The target was the bacterial small ribosomal subunit protein uS11.

Target sequence: MARRPRTRRRDRGQVPVGKAYIQSTFNNTIVTLTDPTGNAVAWGSSGTAGFTGSRKSTAFAAQRAGEEAAKKAMEQGMRQVDVYLRGPGAGREAAVRALQSLVYLSRV

Starting binder sequence: PSLAEMIAAQYRKVFPQFKGMDEVLEDKFEEVKGSKKKRRKLLKQLKEDFADIGVDLSEVEDPEDQ

The two are predicted to dock like this:
């Protein structure tokens, strides 16, 4: 017997689940956060985090890229993401860790 | 159309299922409002970044820079 509806914080917020696309190239690490339907919510890169040249491919730059994107997404209510990793390089683990420090990863 | 909207249009040609990039990019260009140098640098970074994921911005030009 239904006793009451499932109560979530759905009013002004949305279900704070989305997707994180981490693309680590030999030039750069790029983090794109979207909602479940694919609307971009936040975006960051080693370049927009202030790194240039060969330093854009570093783990530290990737960490900064992930932090930038995650903070922006959290401002819009995002708390949980499924992570999609692409590309080689040291940056993808660093970007994942940056996301873990700020949001919950439900799929890796 | 704004620079952010022109970039988002190219992004959408490659990723037609994704929306909302225009709003994300408008936020980024707003952060550098008032500095032509930072705006040019951001556009250059975006051209490089988007090329890395297959989005060609070579024909996109900043209307405020012309």
């Amino acid at each position: 017997m239904a006793r009451r509806p499932r109560t979530r914080r759905r009013d002004r917020g949305q279900v704070p689940v989305g997707k994180a696309y981490i693309q680590s190239t030999f030039n750069n690490t790029i983090v794109t956060l979207t909602d479940p339907t694919g609307n971009a919510v936040a975006w960051g890169s080693s370049g927009t985090a202030g790194f240039t040249g060969s330093r854009k491919s570093t783990a530290f730059a990737a960490q900064r890229a992930g932090e930038e994107a995650a903070k922006k997404a959290m401002e819009q209510g995002m708390r949980q993401v499924d992570v999609y990793l692409r590309g080689p390089g040291a940056g993808r683990e660093a970007a994942v860790r940056a996301l873990q420090s700020l949001v919950y990863l439900s799929r890796v | 159309p704004s620079l952010a909207e022109m970039i988002a249009a190219q992004y959408r040609k490659v990723f037609p299922q994704f929306k909302g990039m225009d709003e994300v990019l408008e936020d980024k260009f707003e952060e550098v409002k008032g500095s032509k140098k930072k705006r040019r640098k951001l556009l250059k970074q975006l051209k490089e970044d988007f090329a890395d994921i297959g989005v060609d911005l070579s024909e996109v030009e900043d209307p405020e820079d012309q």

Nothing was measured in a laboratory; every structure and outcome here was computed.

The first round changed binder Val24 to Glu and Lys28 to Glu. Val24 had rested against target Ala40, Val41 and Ala42. Lys28 had lain along target Trp43, hydrogen bonded to its backbone and formed a salt bridge with target Glu68. In a word, the prediction was worse, and the starting design remained the reference, the best so far. The variant could not be placed with confidence. Putting a charge on a nonpolar patch and reversing another beside an acidic partner could each have contributed.

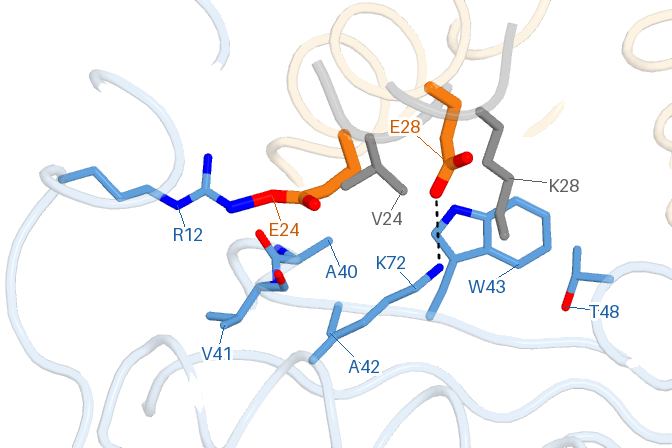
Val24 to Glu and Lys28 to Glu near target Ala40, Val41, Ala42 and Trp43, with old side chains gray, new ones orange and target residues blue. These views use one predicted model apiece and draw its polar contacts as dashes; only those that persist from model to model count as bonds in the text.

The second round changed Glu48 to Lys and Asp52 to Thr. Glu48 had formed a salt bridge with target Lys56, while Asp52 had grazed target Thr25, Asn27 and Asn28. When these edits were made, predicted binding went down, and they were dropped. Lys48 found no stable partner, and Thr52 stayed at the fringe. Removing two negative charges and adding a positive one probably suited the surroundings of target Lys56 poorly.

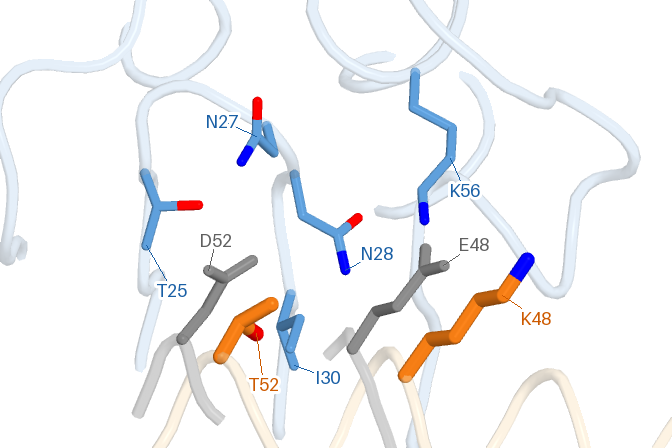
Asp52 to Thr and Glu48 to Lys near target Thr25, Asn27, Asn28 and Lys56.

The third round revisited the same salt bridge and fringe contact with Glu48 to Gln and Asp52 to Ala. The model indicated a weaker interface, so the reference stood. Gln48 hydrogen bonded to target Lys56, and Ala52 only brushed target Thr25 and Asn28. Even neutral replacements fell short, suggesting that negative charge on this part of the binder's third helix was useful.

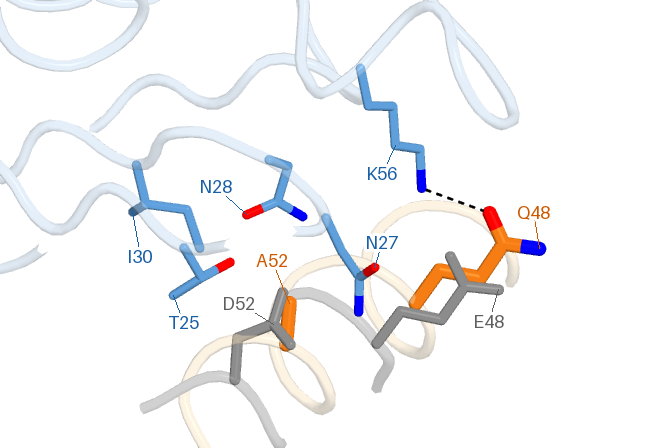
Asp52 to Ala and Glu48 to Gln near target Thr25, Asn28 and Lys56.

Next came Asp27 to Leu and Ile53 to Met. Asp27 had no lasting contact, and Ile53 had leaned on target Gln23 and Ile30. With both applied, binding was predicted to be maintained, and the reference was unchanged. Leu27 stayed clear of the target, while Met53 took up the same partners as isoleucine. That site apparently accepted either hydrophobic shape.

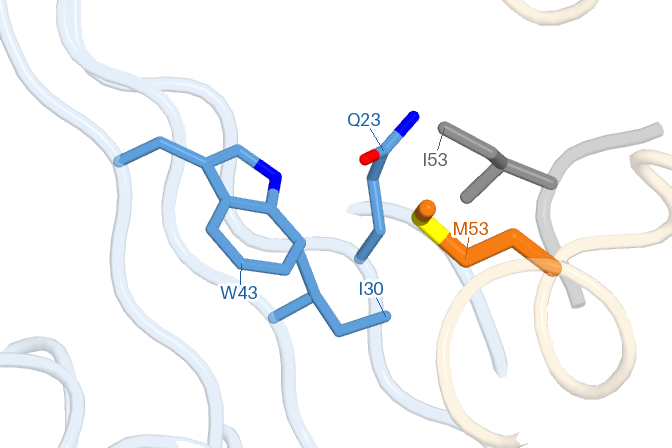
Ile53 to Met beside target Gln23, Ile30 and Trp43.

The fifth round changed Gln17 to Leu and Asp49 to Ser. Gln17 had skimmed target Thr37 and Gly38, whereas Asp49 had hydrogen bonded to target Asn28 and Ser45. Checked computationally, the pair looked like a downgrade and was set aside. No reliable binding arrangement emerged. Serine, shorter and uncharged, may have been unable to replace the carboxylate's bonds, although the edit at position 17 could also have mattered.

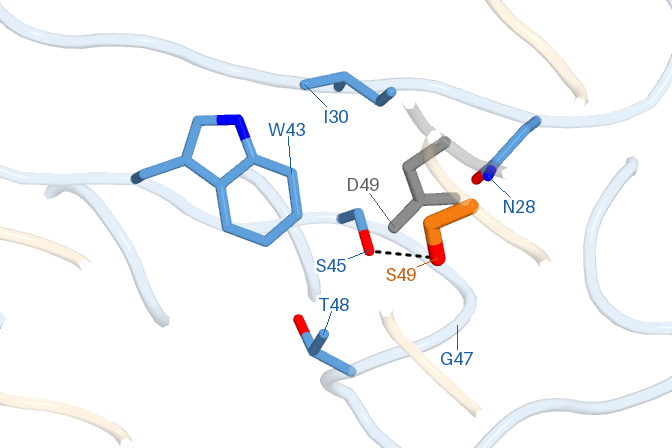
Asp49 to Ser near target Asn28, Trp43 and Ser45.

The sixth round changed Gly20 to Asn and Lys28 to Tyr. Gly20 had lain just within reach of target Asn39 and Ala40, and Lys28 had linked target Trp43 and Glu68. The computed verdict, in a word, was better, and this design became the reference. Asn20 hydrogen bonded to target Asn39. Tyr28 preserved the bond to the target's Trp43 backbone, fitted against its Trp43 and Thr48, and hydrogen bonded to its Glu68 and Lys72. A tyrosine offers a broad ring and a hydroxyl that can both donate and accept, which plausibly suited this mixed surface. Nearby, binder Lys19 gained a bond to the backbone of target Thr37, and binder Met21 reached target Ala40. The credit could not be divided between the edits.

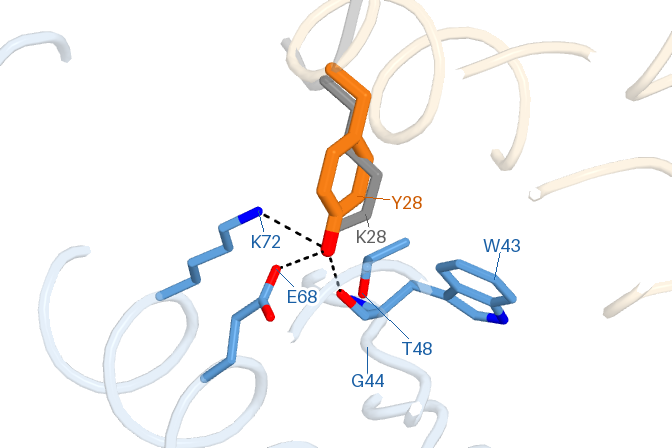
Lys28 to Tyr among target Trp43, Thr48, Glu68 and Lys72.

The seventh round combined Glu23 to Lys, Glu31 to Lys and Glu64 to Leu. Of the old residues, only Glu31 had met the target, faintly, at its Lys72. Predicted binding stayed put, and the edits were not retained. Lys23 and Leu64 made no consistent contacts. Lys31 sat near the like charge of target Lys72 without an evident net cost, perhaps because both flexible side chains could turn toward solvent.

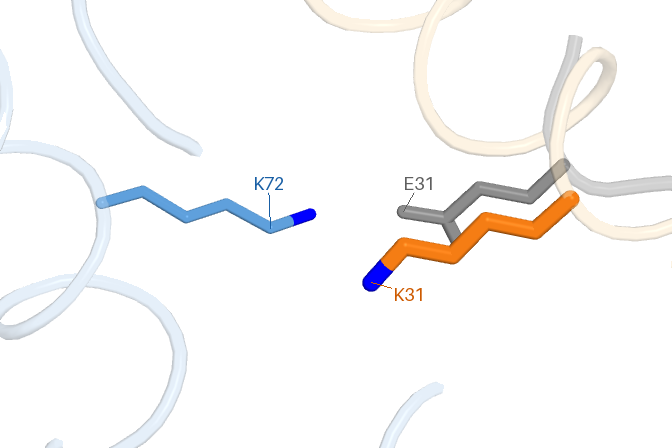
Glu31 to Lys near target Lys72.

The eighth round brought Ile7 to Leu, Gln17 to Tyr and Glu26 to Asp. Ile7 and Glu26 had no regular partners, and Gln17 had only skirted target Thr37 and Gly38. The model reported a stronger interface, and all three edits were carried forward. Tyr17 settled against target Tyr21, while Leu7 and Asp26 remained out of contact. Elsewhere, binder Tyr11 gained a hydrogen bond to target Trp43, binder Phe18 reached target Thr32, and binder Lys19 closed on target Gly38. The aromatic pairing may have steadied the loop, but indirect effects of the other two edits could not be excluded.

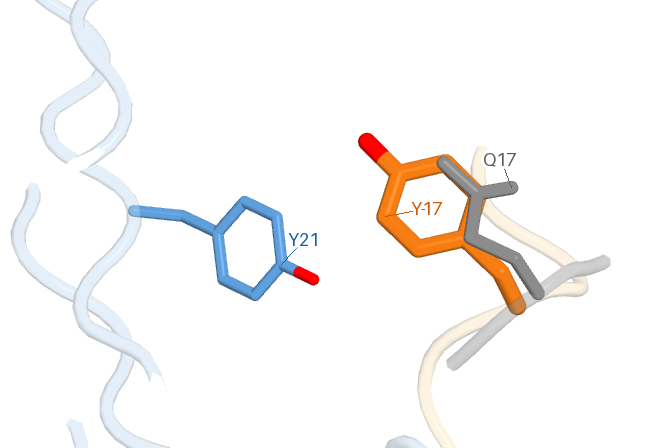
Gln17 to Tyr beside target Tyr21.

The ninth round changed Lys19 to Gln and Tyr28 to Ala. Lys19 had made backbone-to-backbone hydrogen bonds with target Gly38 and Ala40, with further contacts at target Thr37 and Asn39. Tyr28 had spanned target Trp43, Thr48, Glu68 and Lys72. With these edits, binding was expected to be greatly reduced, and they were discarded. The model found no dependable placement. Glutamine could in principle keep the backbone bonds, but alanine had neither ring nor hydroxyl, making position 28 the likelier source of the loss.

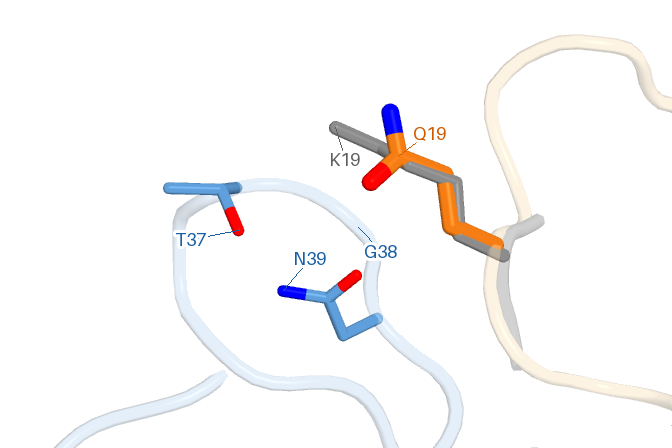
Lys19 to Gln beside target Thr37, Gly38 and Asn39.

The tenth round paired Arg12 to Glu with Glu31 to Lys. Arg12 had no stable target contact, and Glu31 had only approached target Lys72. In computation this looked like an upgrade, and it became the reference. Glu12 touched nothing consistently, and Lys31 again lay near target Lys72. Binder Tyr11 gained a hydrogen bond to target Thr32 and closer contact with target Trp43, and binder Met21 also reached target Thr32. The edited residues' own contacts did not explain the gain. Lys31 had already appeared in a neutral round, which hinted at an indirect role for Glu12 without isolating it.

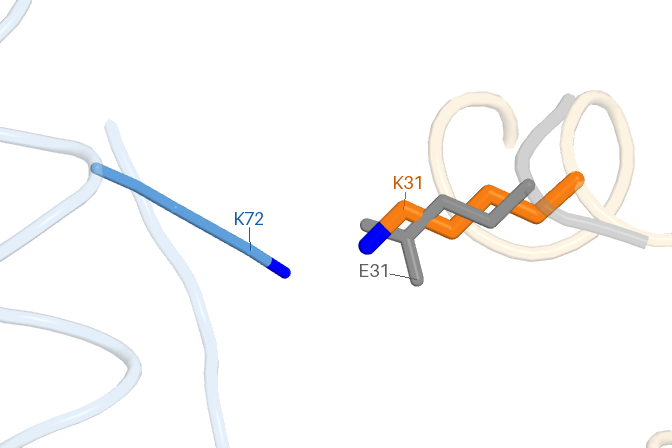
Glu31 to Lys beside target Lys72.

The eleventh round changed Lys19 to Ile and Tyr28 to Asp. Lys19 had fastened the binder's loop along target Thr37 to Ala40, and Tyr28 had covered the patch around target Trp43 and Glu68. In brief, the prediction was far worse, and the reference held. The binder shifted: Ile19 lay against target Tyr21, and binder Asn20 took over the backbone bonds to target Gly38 and Ala40. Asp28 made only a hydrogen bond to target Trp43, a residue that binder Tyr11 no longer reached. The loop had apparently slipped by one residue, while the short acid could not replace the ring.

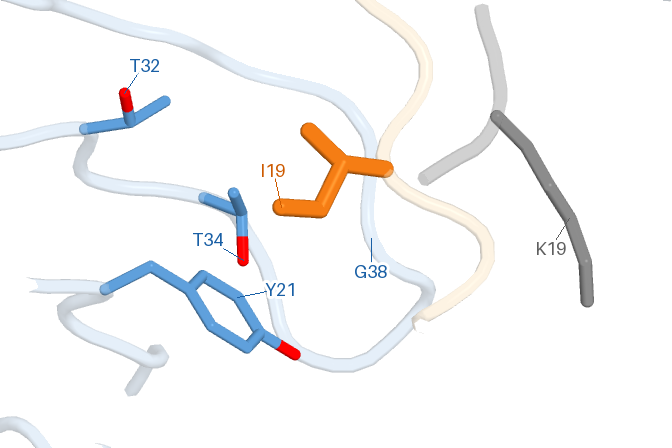
Lys19 to Ile near target Tyr21, Thr32, Thr34 and Gly38, with the old binder laid onto the new pose.

The twelfth round combined Val24 to Leu, Glu48 to Gly and Asp52 to Gln. Val24 had nestled against target Ala40 through Trp43. Glu48 by then only grazed target Lys56, while Asp52 formed a salt bridge with that lysine and a hydrogen bond with target Asn28. Making these edits sent predicted binding sharply down, and none was kept. The complex could not be modelled confidently. Leucine may have crowded a snug site, glycine may have loosened the helix, and glutamine could not sustain a salt bridge.

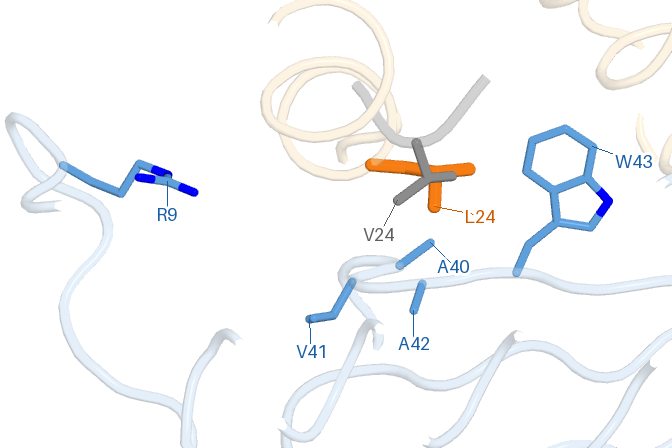
Val24 to Leu near target Ala40, Val41, Ala42 and Trp43.

The thirteenth round changed Glu48 to Ala and Asp49 to His. Glu48 had been a marginal neighbor of target Lys56, whereas Asp49 had paired with that charge and hydrogen bonded to target Asn28 and Ser45. The model indicated a much weaker interface, so the reference stayed. Ala48 lost touch with the target. His49 bonded to target Asn28 and pressed against target Gly47, but missed its Ser45 and Lys56. Binder Asp52 lost its salt bridge too, suggesting that the polar network depended on an acid at position 49.

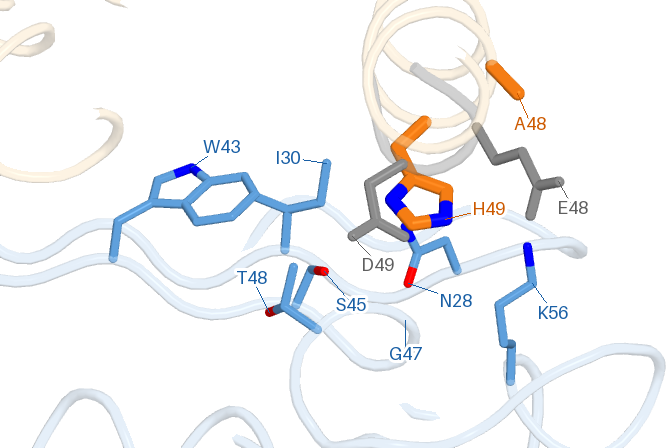
Asp49 to His and Glu48 to Ala near target Asn28, Ser45, Gly47 and Lys56.

The fourteenth round changed Asp27 to Tyr and Gln45 to His. In this reference, Asp27 formed a salt bridge with target Arg9, and Gln45 lay against target Gly47 and Thr48. With the pair applied, binding was predicted to be greatly reduced, and both edits were dropped. Tyr27 found no partner. His45 bonded to the backbone of target Gly47 but left target Thr48. Binder Glu23 also parted from target Arg9, and binder Tyr11 from target Trp43. Position 27 had tolerated leucine earlier, when it had no salt bridge to lose, so its importance may have depended on the surrounding design.

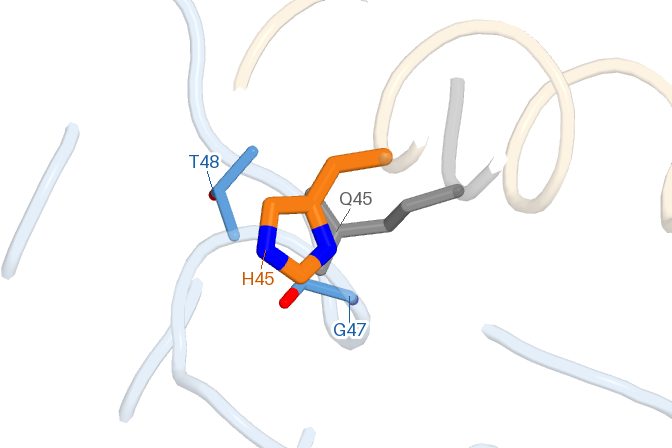
Gln45 to His beside target Gly47 and Thr48.

The fifteenth round changed Asn20 to Phe and Asp49 to Arg. Asn20 had hydrogen bonded to target Asn39, and Asp49 had engaged target Asn28, Ser45 and Lys56. The computed result looked like a major downgrade, leaving the reference in place. No trustworthy arrangement was found. Phenylalanine could not make the side-chain hydrogen bond, and arginine probably brought bulk and positive charge too close to target Lys56.

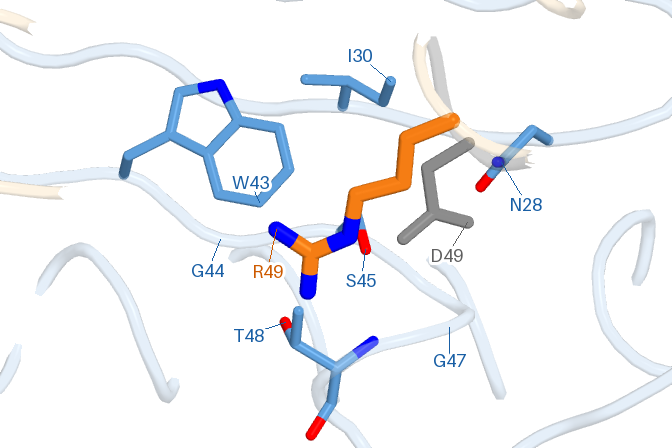
Asp49 to Arg near target Asn28, Ser45 and Gly47, with the variant laid onto the earlier design's pose.

The sixteenth round combined Tyr11 to Lys, Tyr28 to Glu and Asp52 to Asn. Tyr11 had hydrogen bonded to target Gln23, Thr32 and Trp43. Tyr28 had bridged target Trp43, Thr48, Glu68 and Lys72, and Asp52 had joined target Asn27, Asn28 and Lys56. Summed up briefly, the prediction was far worse, and the edits were rejected. Lys11 made no lasting contact, Glu28 had only a salt bridge to target Lys72, and Asn52 stayed by the two target asparagines without holding the lysine. Binder Phe15 found new contacts, but binder Phe18 and Lys19 lost some of theirs. One new charge pair apparently could not make up for removing two rings from target Trp43.

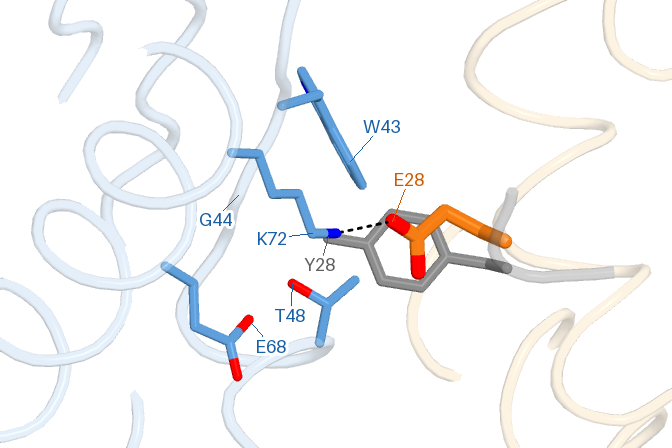
Tyr28 to Glu among target Trp43, Thr48, Glu68 and Lys72.

The seventeenth round changed Asp49 to Glu and Phe50 to Met. Asp49 had bonded to target Asn28, Ser45 and Lys56, and Phe50 had rested on target Trp43. With these edits made, predicted binding held level, and the reference was retained. Glu49 kept the bonds to target Ser45 and Lys56 and added one to the backbone of target Gly47. Met50 still covered the tryptophan, while binder Asp52 traded its salt bridge for bonds to target Thr25 and Asn27. Unlike serine, histidine and arginine, glutamate preserved the carboxylate, which probably explained the tolerance.

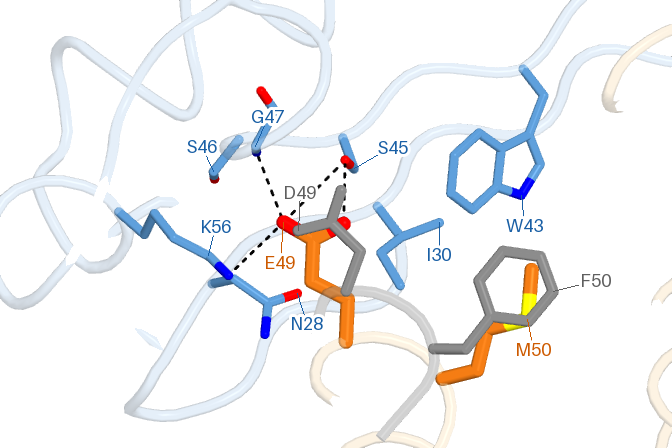
Asp49 to Glu and Phe50 to Met near target Asn28, Trp43, Ser45 and Lys56.

The eighteenth round changed Leu46 to Phe and Phe50 to Leu, both old residues having leaned on target Trp43. The model left the strength of the interface about the same, and the swap was not adopted. Phe46 contacted target Trp43 and Thr48, while Leu50 only brushed target Ile30 and Trp43. Binder Tyr11 lost bonds to target Gln23 and Thr32, and binder Asp52 gained one to target Asn27. The larger residue at one position may have compensated for the smaller at the other.

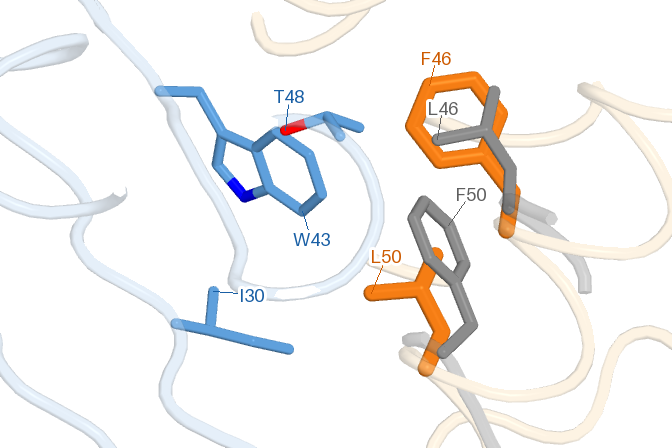
Leu46 to Phe and Phe50 to Leu near target Ile30, Trp43 and Thr48.

The nineteenth round changed Val24 to Gln and Tyr28 to His. Val24 had fitted against target Ala40 through Trp43, and Tyr28 had tied that tryptophan to target Thr48, Glu68 and Lys72. With both applied, binding was expected to be much reduced, and the reference stood. Gln24 hydrogen bonded to the target's Ala40 backbone and Lys72, but withdrew from its Trp43. His28 kept the bond to the tryptophan's backbone and contact with target Thr48, yet no longer lay against the tryptophan or reached the charged pair. Binder Asp27 switched from target Arg9 to Lys72. The added polar bonds seemed a poor exchange for the lost cover over target Trp43.

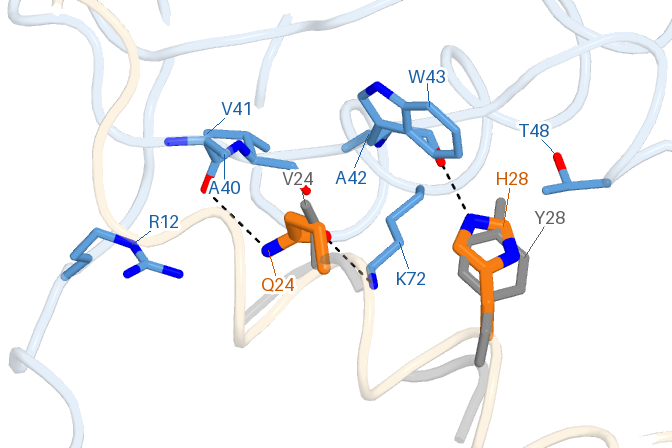
Val24 to Gln and Tyr28 to His near target Ala40, Trp43, Thr48 and Lys72.

The best design was therefore the reference from the tenth round, carrying Ile7 to Leu, Arg12 to Glu, Gln17 to Tyr, Gly20 to Asn, Glu26 to Asp, Lys28 to Tyr and Glu31 to Lys. It was predicted to bind far better than the start, and its interface was modelled with confidence.

Final binder sequence: PSLAEMLAAQYEKVFPYFKNMDEVLDDYFEKVKGSKKKRRKLLKQLKEDFADIGVDLSEVEDPEDQ

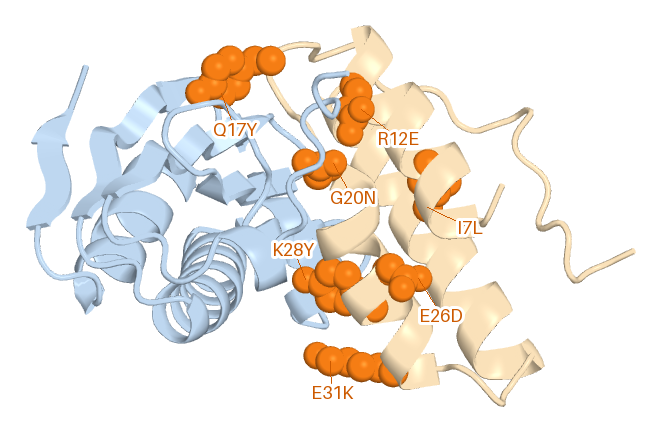
The whole final complex, with the target pale blue, the binder pale orange and the side chains that differ from the start as orange spheres.

Taken together, the predictions favored a binder that surrounded target Trp43 with nonpolar and aromatic side chains, supplied by Tyr11, Met21, Val24, Leu25, Tyr28, Leu46 and Phe50. Position 28 did best as tyrosine, with a ring for the tryptophan and a hydroxyl for target Glu68 and Lys72. Position 24 did best as a compact valine, while positions 46, 50 and 53 accepted other hydrophobic residues. In the binder's loop, the predictions favored aromatic residues at 17 and 18 against target Tyr21, Lys19 pairing its backbone with target Gly38 and Ala40, and Asn20 bonding to target Asn39. They also favored acids at the edges: Asp or Glu at 49 and Asp at 52 near target Asn28, Ser45 and Lys56, and Glu23 and Asp27 toward target Arg12 and Arg9.

The predictions argued against removing or reversing the negative charges near target Lys56, placing larger or polar residues at position 24, and trading the tyrosines at 11 and 28 for small or charged side chains. Because every round combined edits, these preferences remained inferences from the pattern across rounds.